Mutating a minibinder against a putative phosphoglycerate mutase

The binder covered a lysine-rich loop, the helix after it and a proline-bearing turn on a putative phosphoglycerate mutase from Actinomycetota.

Target sequence: MTTLFVEADGGSRGNPGIAGSGALVRNEAGQILATKATPLGKASNNVAEYTGLIEGLRLARDLDSEAFVEVKLDSKLVVEQMSGRWKIKHEDMKRLAAEASTILPPTQVRYTWIPRKDNGDADALSNEAMDASAAGTEWDPSRSRIRPVG

Starting binder, 93 residues: QSLEEKVEEIVSTLEKSPVIAKRLVAALRAYNKAVNGDDEGDDGEPVPDDDFSVPILVLELYVKRGNFKDLKLFLLANPKFANQAFAQLPKVQ

Predicted complex (target, then binder):
């Protein structure tokens, strides 16, 4: 059984504000296998964080739909909500959480909180996404500071 | 009847009939509202065991997408929700 590691983050400049999300997948050796930065235009911070989660799960599924996936997030709220321990109030967040839950079977996914200092690559991708949002452009992976191997 | 048998009956029924799936979703929403009321609480509060608002959305997405294999796994991982869905099933057939 292969294990993949998702790191994800999202942010906004204002809440709501110029928003974007970042996600990446690593193998057990720590090599980055895939990245995604998603410009969101104007959105809340929570929408950006959940979008990063969704994109990270999709990257992992597309790499190996049979893998066990550990998702690492620096949002305690999102970790606890996705682990089924904390309530989700807003209808929009319930829909994003439901979307995230359907990407891979629940037996294949675990959510783990990490400190922000350990989520730097996902944070960098989210900032690239916010810059693209602010500029009204698409994200260009060939110019990203966070690059997959090979 | 075991959880696995209940889940298999739910999944096989929903796979055969989009009409029954729509009715089951509506019945589960009505049940959830009746038990939990209109007040959904705040983010960061512990989720009550019988708050099915997100599981109903997950079920709806799996049915819409025809992903009944993963619906089965989801229901097996969420036995309180699966038991309630099974309890509603006769009412919507």
């Amino acid at each position: 059984m292969t294990t993949l590691f998702v790191e994800a983050d999202g942010g906004s400049r204002g809440n709501p504000g110029i928003a974007g999300s970042g996600a990446l997948v690593r193998n057990e050796a720590g090599q980055i296998l895939a990245t995604k930065a998603t410009p969101l235009g104007k959105a809340s911070n929570n929408v950006a964080e959940y979008t990063g989660l969704i994109e990270g799960l999709r990257l992992a599924r597309d790499l190996d739909s049979e893998a066990f996936v550990e998702v690492k997030l620096d949002s305690k709220l999102v970790v606890e909500q996705m682990s089924g321990r904390w309530k989700i109030k807003h209808e929009d967040m319930k829909r994003l959480a439901a979307e995230a839950s359907t990407i891979l079977p629940p037996t294949q996914v675990r959510y783990t909180w990490i400190p922000r200092k350990d989520n730097g690559d996902a944070d960098a991708l989210s900032n690239e996404a916010m810059d693209a949002s602010a500029a009204g452009t698409e994200w260009d992976p060939s110019r990203s500071r966070i690059r997959p191997v090979g | 009847q075991s959880l696995e048998e209940k889940v298999e009956e739910i999944v096989s029924t929903l796979e055969k009939s989009p009409v029954i799936a729509k009715r089951l979703v509506a019945a589960l929403r009505a049940y959830n509202k009746a038990v939990n009321g209109d007040d959904e609480g705040d983010d960061g509060e512990p989720v009550p065991d019988d708050d099915f608002s997100v599981p109903i959305l997950v079920l709806e997405l799996y049915v819409k997408r025809g992903n009944f294999k993963d619906l089965k796994l989801f229901l097996l991982a969420n036995p309180k929700f699966a038991n309630q869905a099974f309890a509603q099933l006769p009412k919507v057939q």

An acidic binder loop ran alongside target R85 to K89. The binder's third helix lay against the target helix from K94 to T102, and its fourth helix reached target P105. Every structure and binding outcome here was computed, with no experimental measurement behind it. Each mutant was made from the running best and compared with it, beginning with the starting binder.

1. Under G44→M, E45→W and Y62→Q, predicted affinity hardly moved, and the mutations were not kept. In the binder loop, M44 settled against target W86, while W45 preserved a main-chain hydrogen bond with target K87, which needs no particular side chain. On the third helix, Q62 still met target T102 but lost the tyrosine's hydrogen bond to the target S101 backbone. Gains and losses may have cancelled.

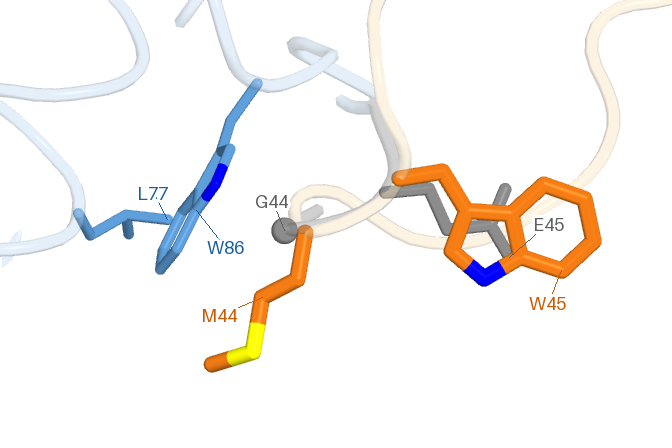
E45→W and G44→M near target L77 and W86, with old side chains in gray, new ones in orange and target residues in blue. Dashes in these pictures mark polar contacts in a single prediction; the text counts only contacts that most of the models share.

2. The binder carrying E40→D, D43→G and L57→F underperformed the running best in predicted binding. D40 shifted its backbone hydrogen bond from target K87 to K89. G43 gave up the aspartate's hold on target K89, while F57 covered target K94, R95 and A98 as leucine had. Binder V47, Y62 and L73 also lost contacts, so no single cause stood out.

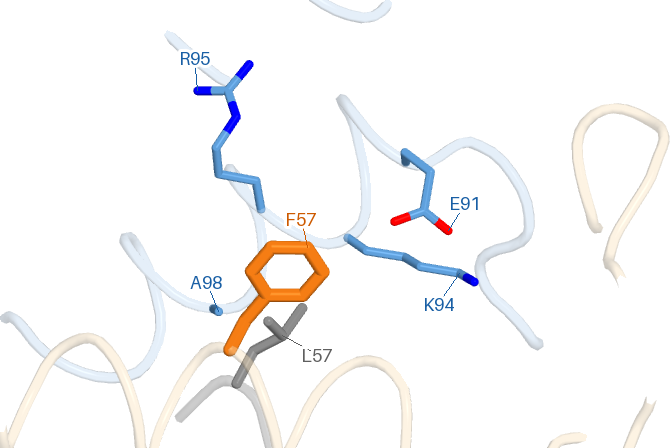
L57→F beside target E91, K94, R95 and A98.

3. In a word, the prediction for E45→F, L57→F and V58→F was worse, and by a wide margin. The binder could no longer be placed reliably on the target. Position 45 had accepted an aromatic ring, and F57 had docked in mutant 2, so suspicion fell on F58, possibly too bulky for valine's place against target A98.

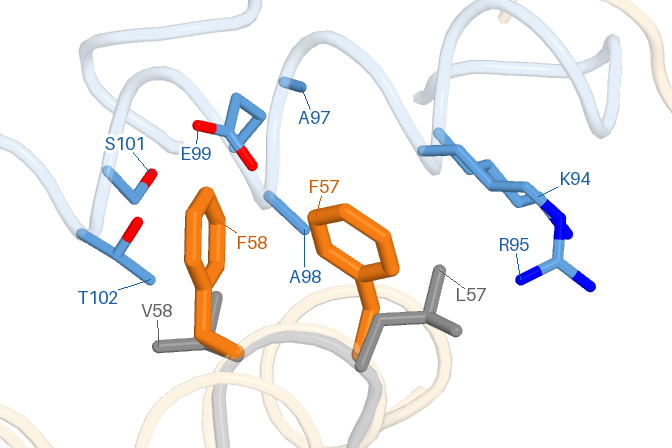
L57→F and V58→F laid onto the earlier design's pose, near target K94, R95, A98 and T102.

4. For the V58→L mutant, predicted binding strength shrank sharply. This mutation alone left the binding arrangement uncertain. Leucine is as hydrophobic as valine but branches one carbon farther from the backbone, which suggested that the spot against target A98 was selective about shape.

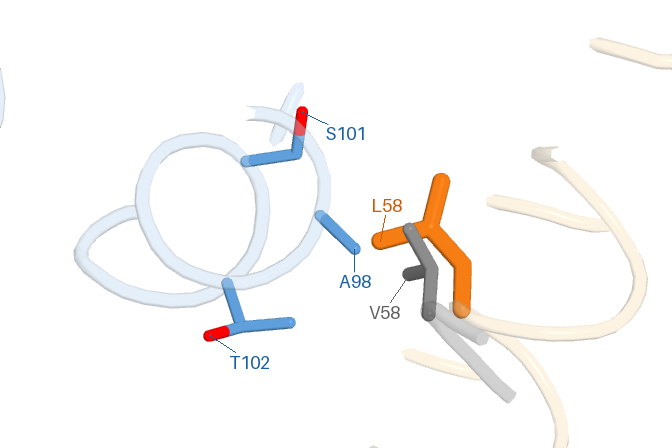
V58→L beside target A98, S101 and T102.

5. Under Y62→P, modelled affinity fell steeply. Proline retained neither the hydrogen bond to the target S101 backbone nor the packing against target T102, and binder R65 lost its hydrogen bond to T102 too. Proline lacks a backbone NH, so it may also have distorted the third helix.

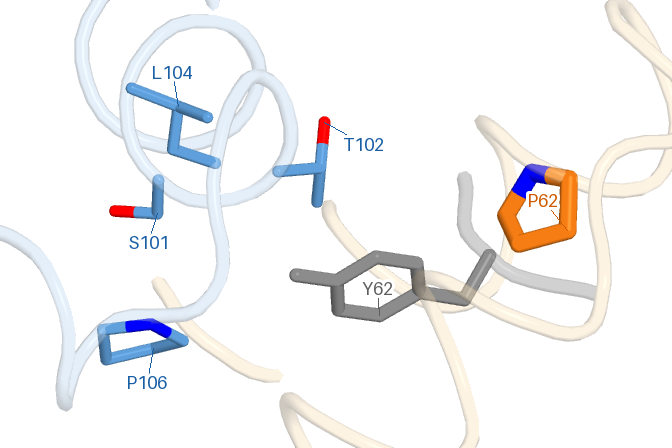
Y62→P near target S101, T102, L104 and P106.

6. With E40→T, the binder roughly matched the running best in predicted binding and did not replace it. The glutamate had formed a backbone hydrogen bond to target K87 but sat near the like-charged target E91. Threonine made no lasting contact, while binder D39 formed salt bridges with target K87 and K94, perhaps compensating.

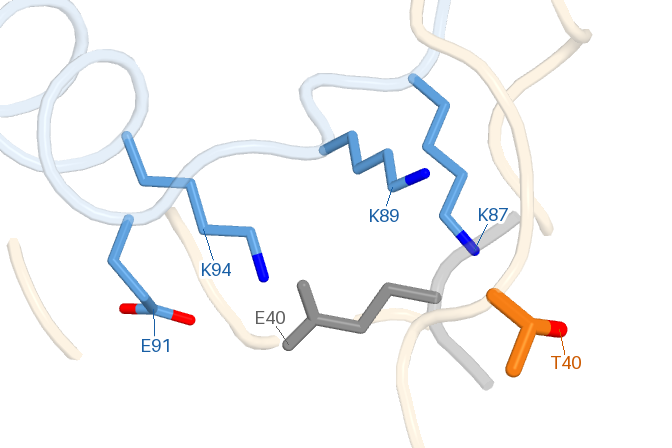
E40→T near target K87, K89, E91 and K94.

7. The computed verdict on F74→I was much worse. On the fourth helix, phenylalanine had only grazed target P106, whereas isoleucine rested against it. That added contact did not explain the loss; the ring may have been supporting the binder's own fold.

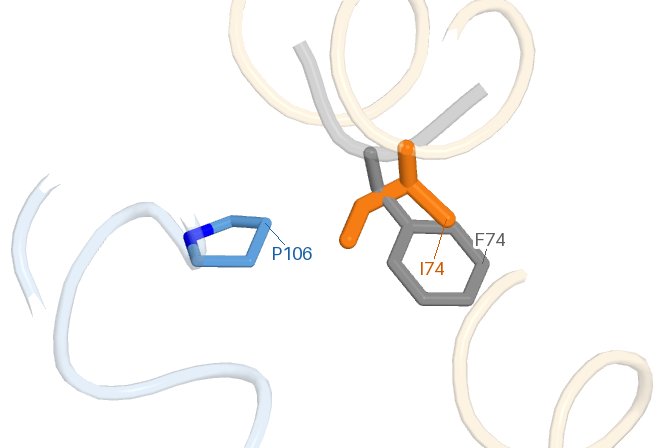
F74→I beside target P106.

8. For D43→W, G44→T and R65→E together, predicted binding weakened greatly. W43 spread over target L77, W86 and K89 but dropped the hydrogen bond to the K89 backbone, and T44 leaned on target W86. E65 forfeited the arginine's salt bridge with target E99 and hydrogen bond to target T102. Putting an acid near E99 was a plausible cost, though it was not tested alone.

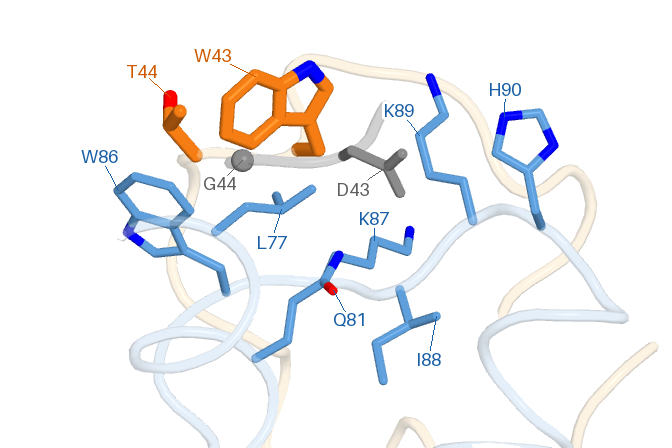
D43→W and G44→T near target L77, W86, K87 and K89.

9. Under V54→S, L57→Y and L73→Y, expected affinity dropped a long way. S54 lost the valine's packing against target K94 and A98. Y57 gained a hydrogen bond to target E91 but left A98, and Y73 came away from target P105. The new polar bond apparently could not repay the lost nonpolar contact.

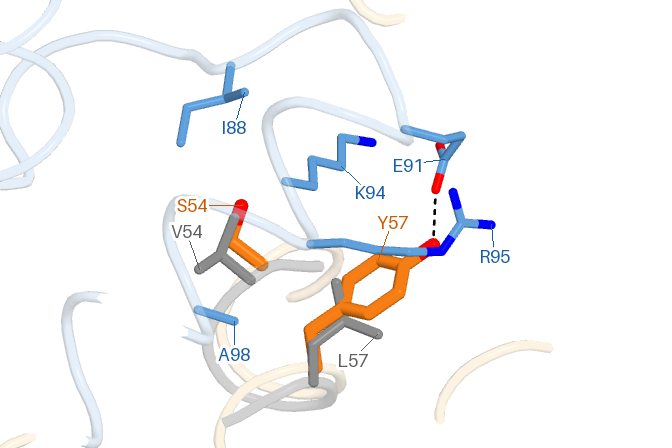
L57→Y and V54→S near target I88, E91, K94 and A98.

10. Carrying D43→E, the binder was predicted to perform about as well as the running best, which stayed in place. The longer acid kept the aspartate's contacts with target K89, lay against target I88, and added hydrogen bonds to target Q81 and the H90 backbone. Binder Y62 meanwhile lost its bond to target S101. The richer loop network brought no net gain.

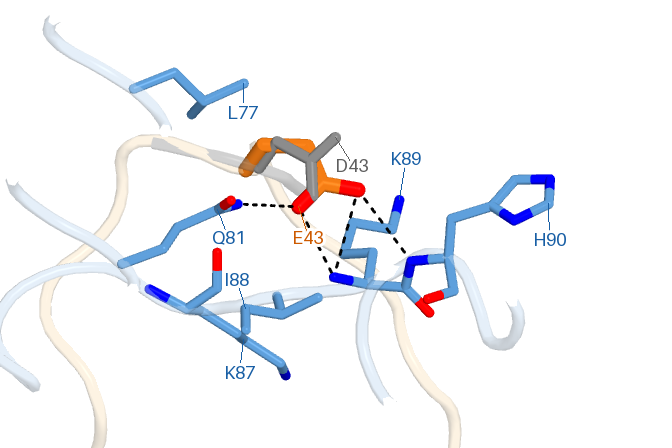
D43→E among target Q81, I88, K89 and H90.

11. Summed up briefly, the prediction for E45→F, V58→E and L61→W was far worse. No dependable bound arrangement emerged. V58 and L61 had both covered target A98, so a charge at one and a large ring at the other could each have disrupted that patch.

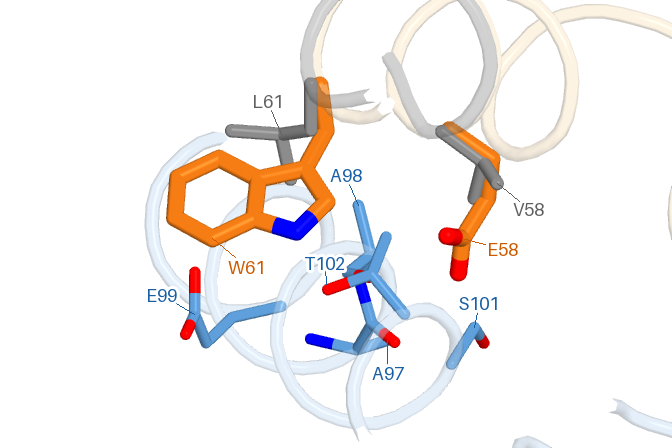
L61→W and V58→E laid onto the earlier design's pose, near target A98, E99, S101 and T102.

12. For the A77→Q mutant, predicted binding strength grew, and it became the running best. On the binder's fourth helix, alanine had scarcely reached target P106, while the longer glutamine lay against it. Binder L73 moved from target P105 to P106, and binder V54 and L57 slipped off target A98. Better coverage of the proline ring probably outweighed those losses.

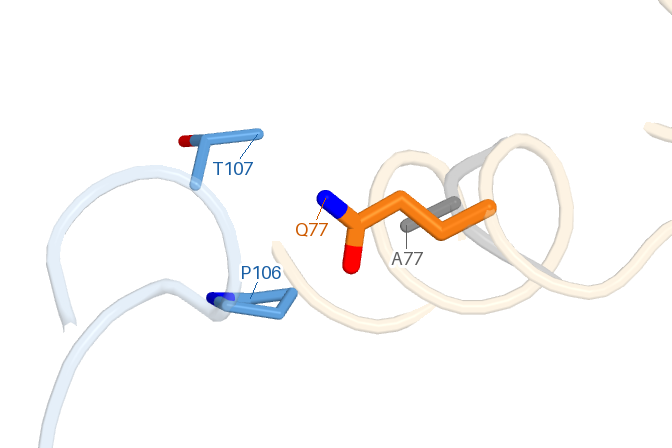
A77→Q beside target P106 and T107.

13. Under D43→S, V58→I and F74→M, computed affinity declined heavily. Serine lost the contacts that D43 had been making with target L77, Q81 and the K89 backbone. I58 kept target A98 and added S101, while M74 had no stable target partner. Binder D70 and L73 lost contact with target P105 and P106, respectively. Replacing F74 may have been costly again, but the mutations could not be separated.

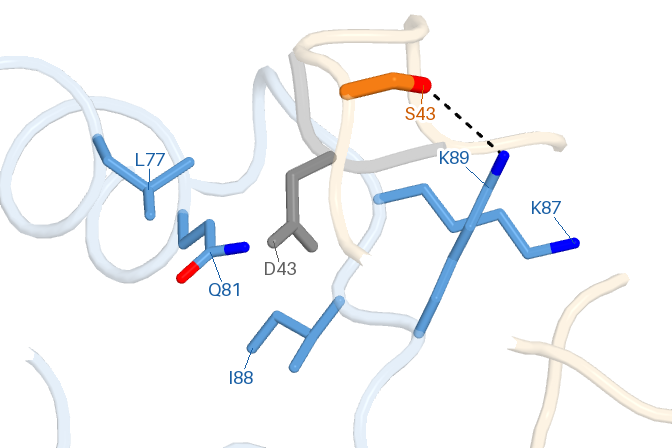
D43→S near target L77, Q81 and K89.

14. The binder with L57→D, L61→V and Q77→I fell far short of the running best in predicted binding. D57 lost the leucine's packing along target K94 and R95, and formed no salt bridge despite their positive charge. V61 retained target T102 but lost A98, while I77 touched target P106 and T107. Reduced nonpolar cover on the target helix seemed the likeliest cause.

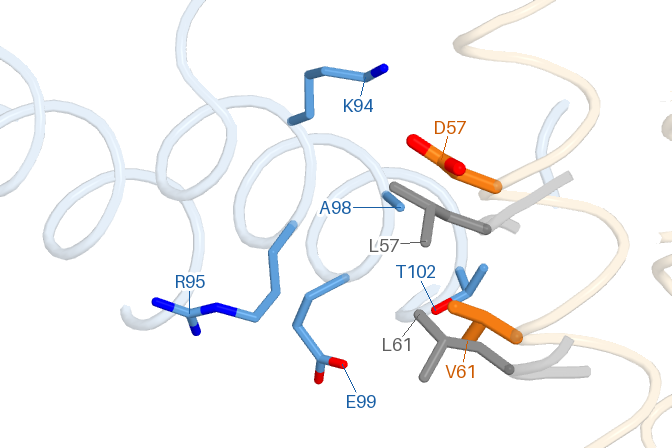
L61→V and L57→D near target K94, R95, A98 and T102.

15. In a word, the prediction for D50→G, V58→I and L59→A was better, and all three were carried forward. I58 extended from target A98 to S101, and binder D70 gained contact with target P106. Isoleucine branches close to the backbone as valine does, which may explain why it docked where leucine had not. Positions 50 and 59 had no persistent target contact before or after, but could have acted indirectly, so I58 could not take sole credit.

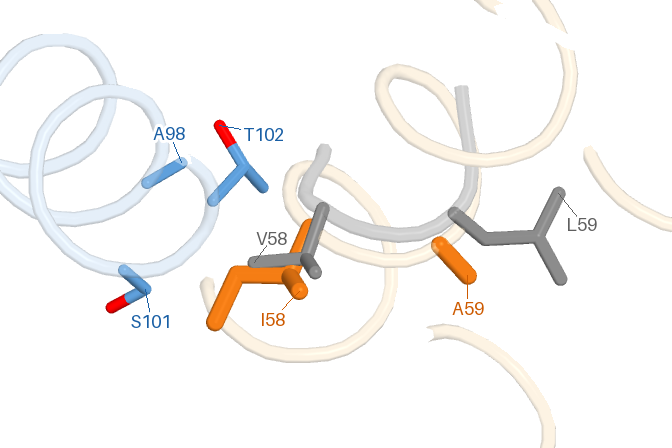
V58→I and L59→A, with target A98, S101 and T102.

16. For Y62→Q alone, predicted binding strength shrank markedly. Glutamine again kept target T102 and lost the hydrogen bond to the target S101 backbone. Binder D42 also lost its salt bridge with target K89, and binder D70 left target P105 and P106. The same mutation had been tolerated in mutant 1, so its cost apparently depended on the accompanying residues.

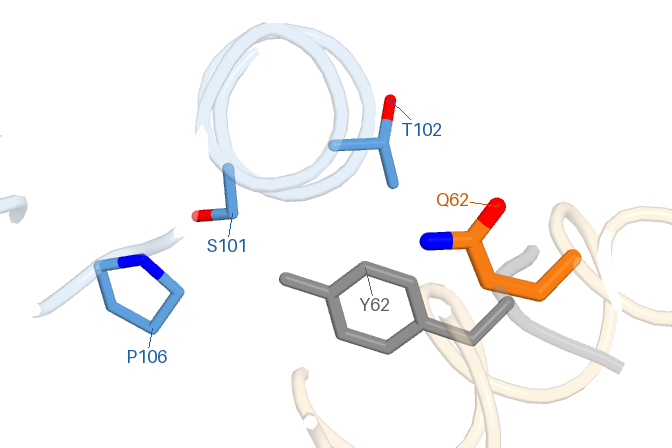
Y62→Q beside target S101, T102 and P106.

17. Under L73→V, modelled affinity moved downward. Leucine had spanned target P106 and T107, but the shorter valine reached only P106, which binder D70 no longer contacted. Side-chain length probably helped the fourth helix cover this edge of the site.

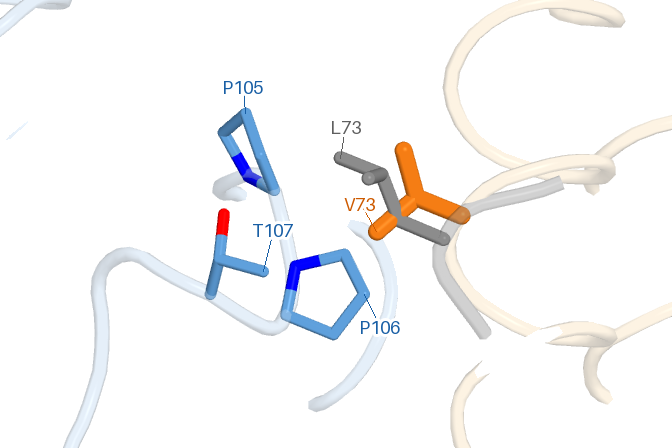
L73→V near target P105, P106 and T107.

The best design overall was mutant 15, which carried D50→G, V58→I, L59→A and A77→Q. It was predicted to bind far better than the starting binder, with a confidently modelled interface.

Final binder: QSLEEKVEEIVSTLEKSPVIAKRLVAALRAYNKAVNGDDEGDDGEPVPDGDFSVPILIAELYVKRGNFKDLKLFLLQNPKFANQAFAQLPKVQ

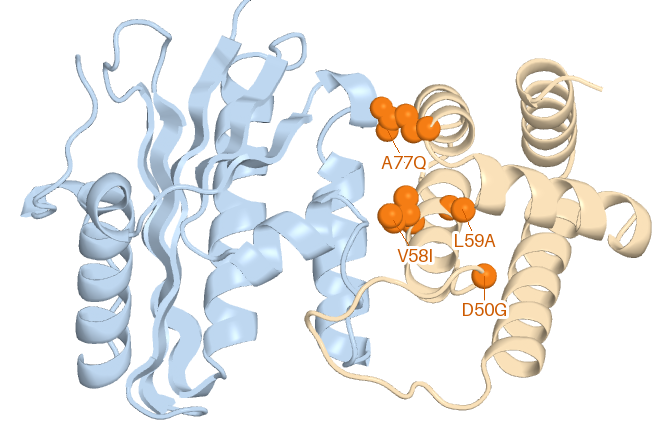
The whole final complex, with the target in pale blue, the binder in pale orange and side chains that differ from the start as orange spheres.

Against the target helix, the predictions favored nonpolar side chains of closely fitting size. Binder V54 and L57 covered the stretch at target K94 and R95, while I58 and L61 covered A98 to T102. Position 58 docked only with valine or isoleucine. Binder Y62 hydrogen-bonded to the target S101 backbone, and R65 paired with target E99. Around target P106, the preferred side chains were long enough to reach the ring and its neighbors, namely binder L73 and Q77, with F74 retained alongside.

Along the target loop, the favored design placed acids at binder positions 39, 42 and 51 against target K87, K89 and K94. It kept an acid at 43 and main-chain hydrogen bonds from 45 and 47. Extra contacts in this loop did not by themselves improve predicted binding.

The clearest changes to avoid were leucine at binder position 58, proline at 62 (and glutamine there in the final design), valine at 73 and isoleucine at 74. Mutants with several changes argued more tentatively against acids at 57, 58 or 65 and bulky rings at 58 or 61.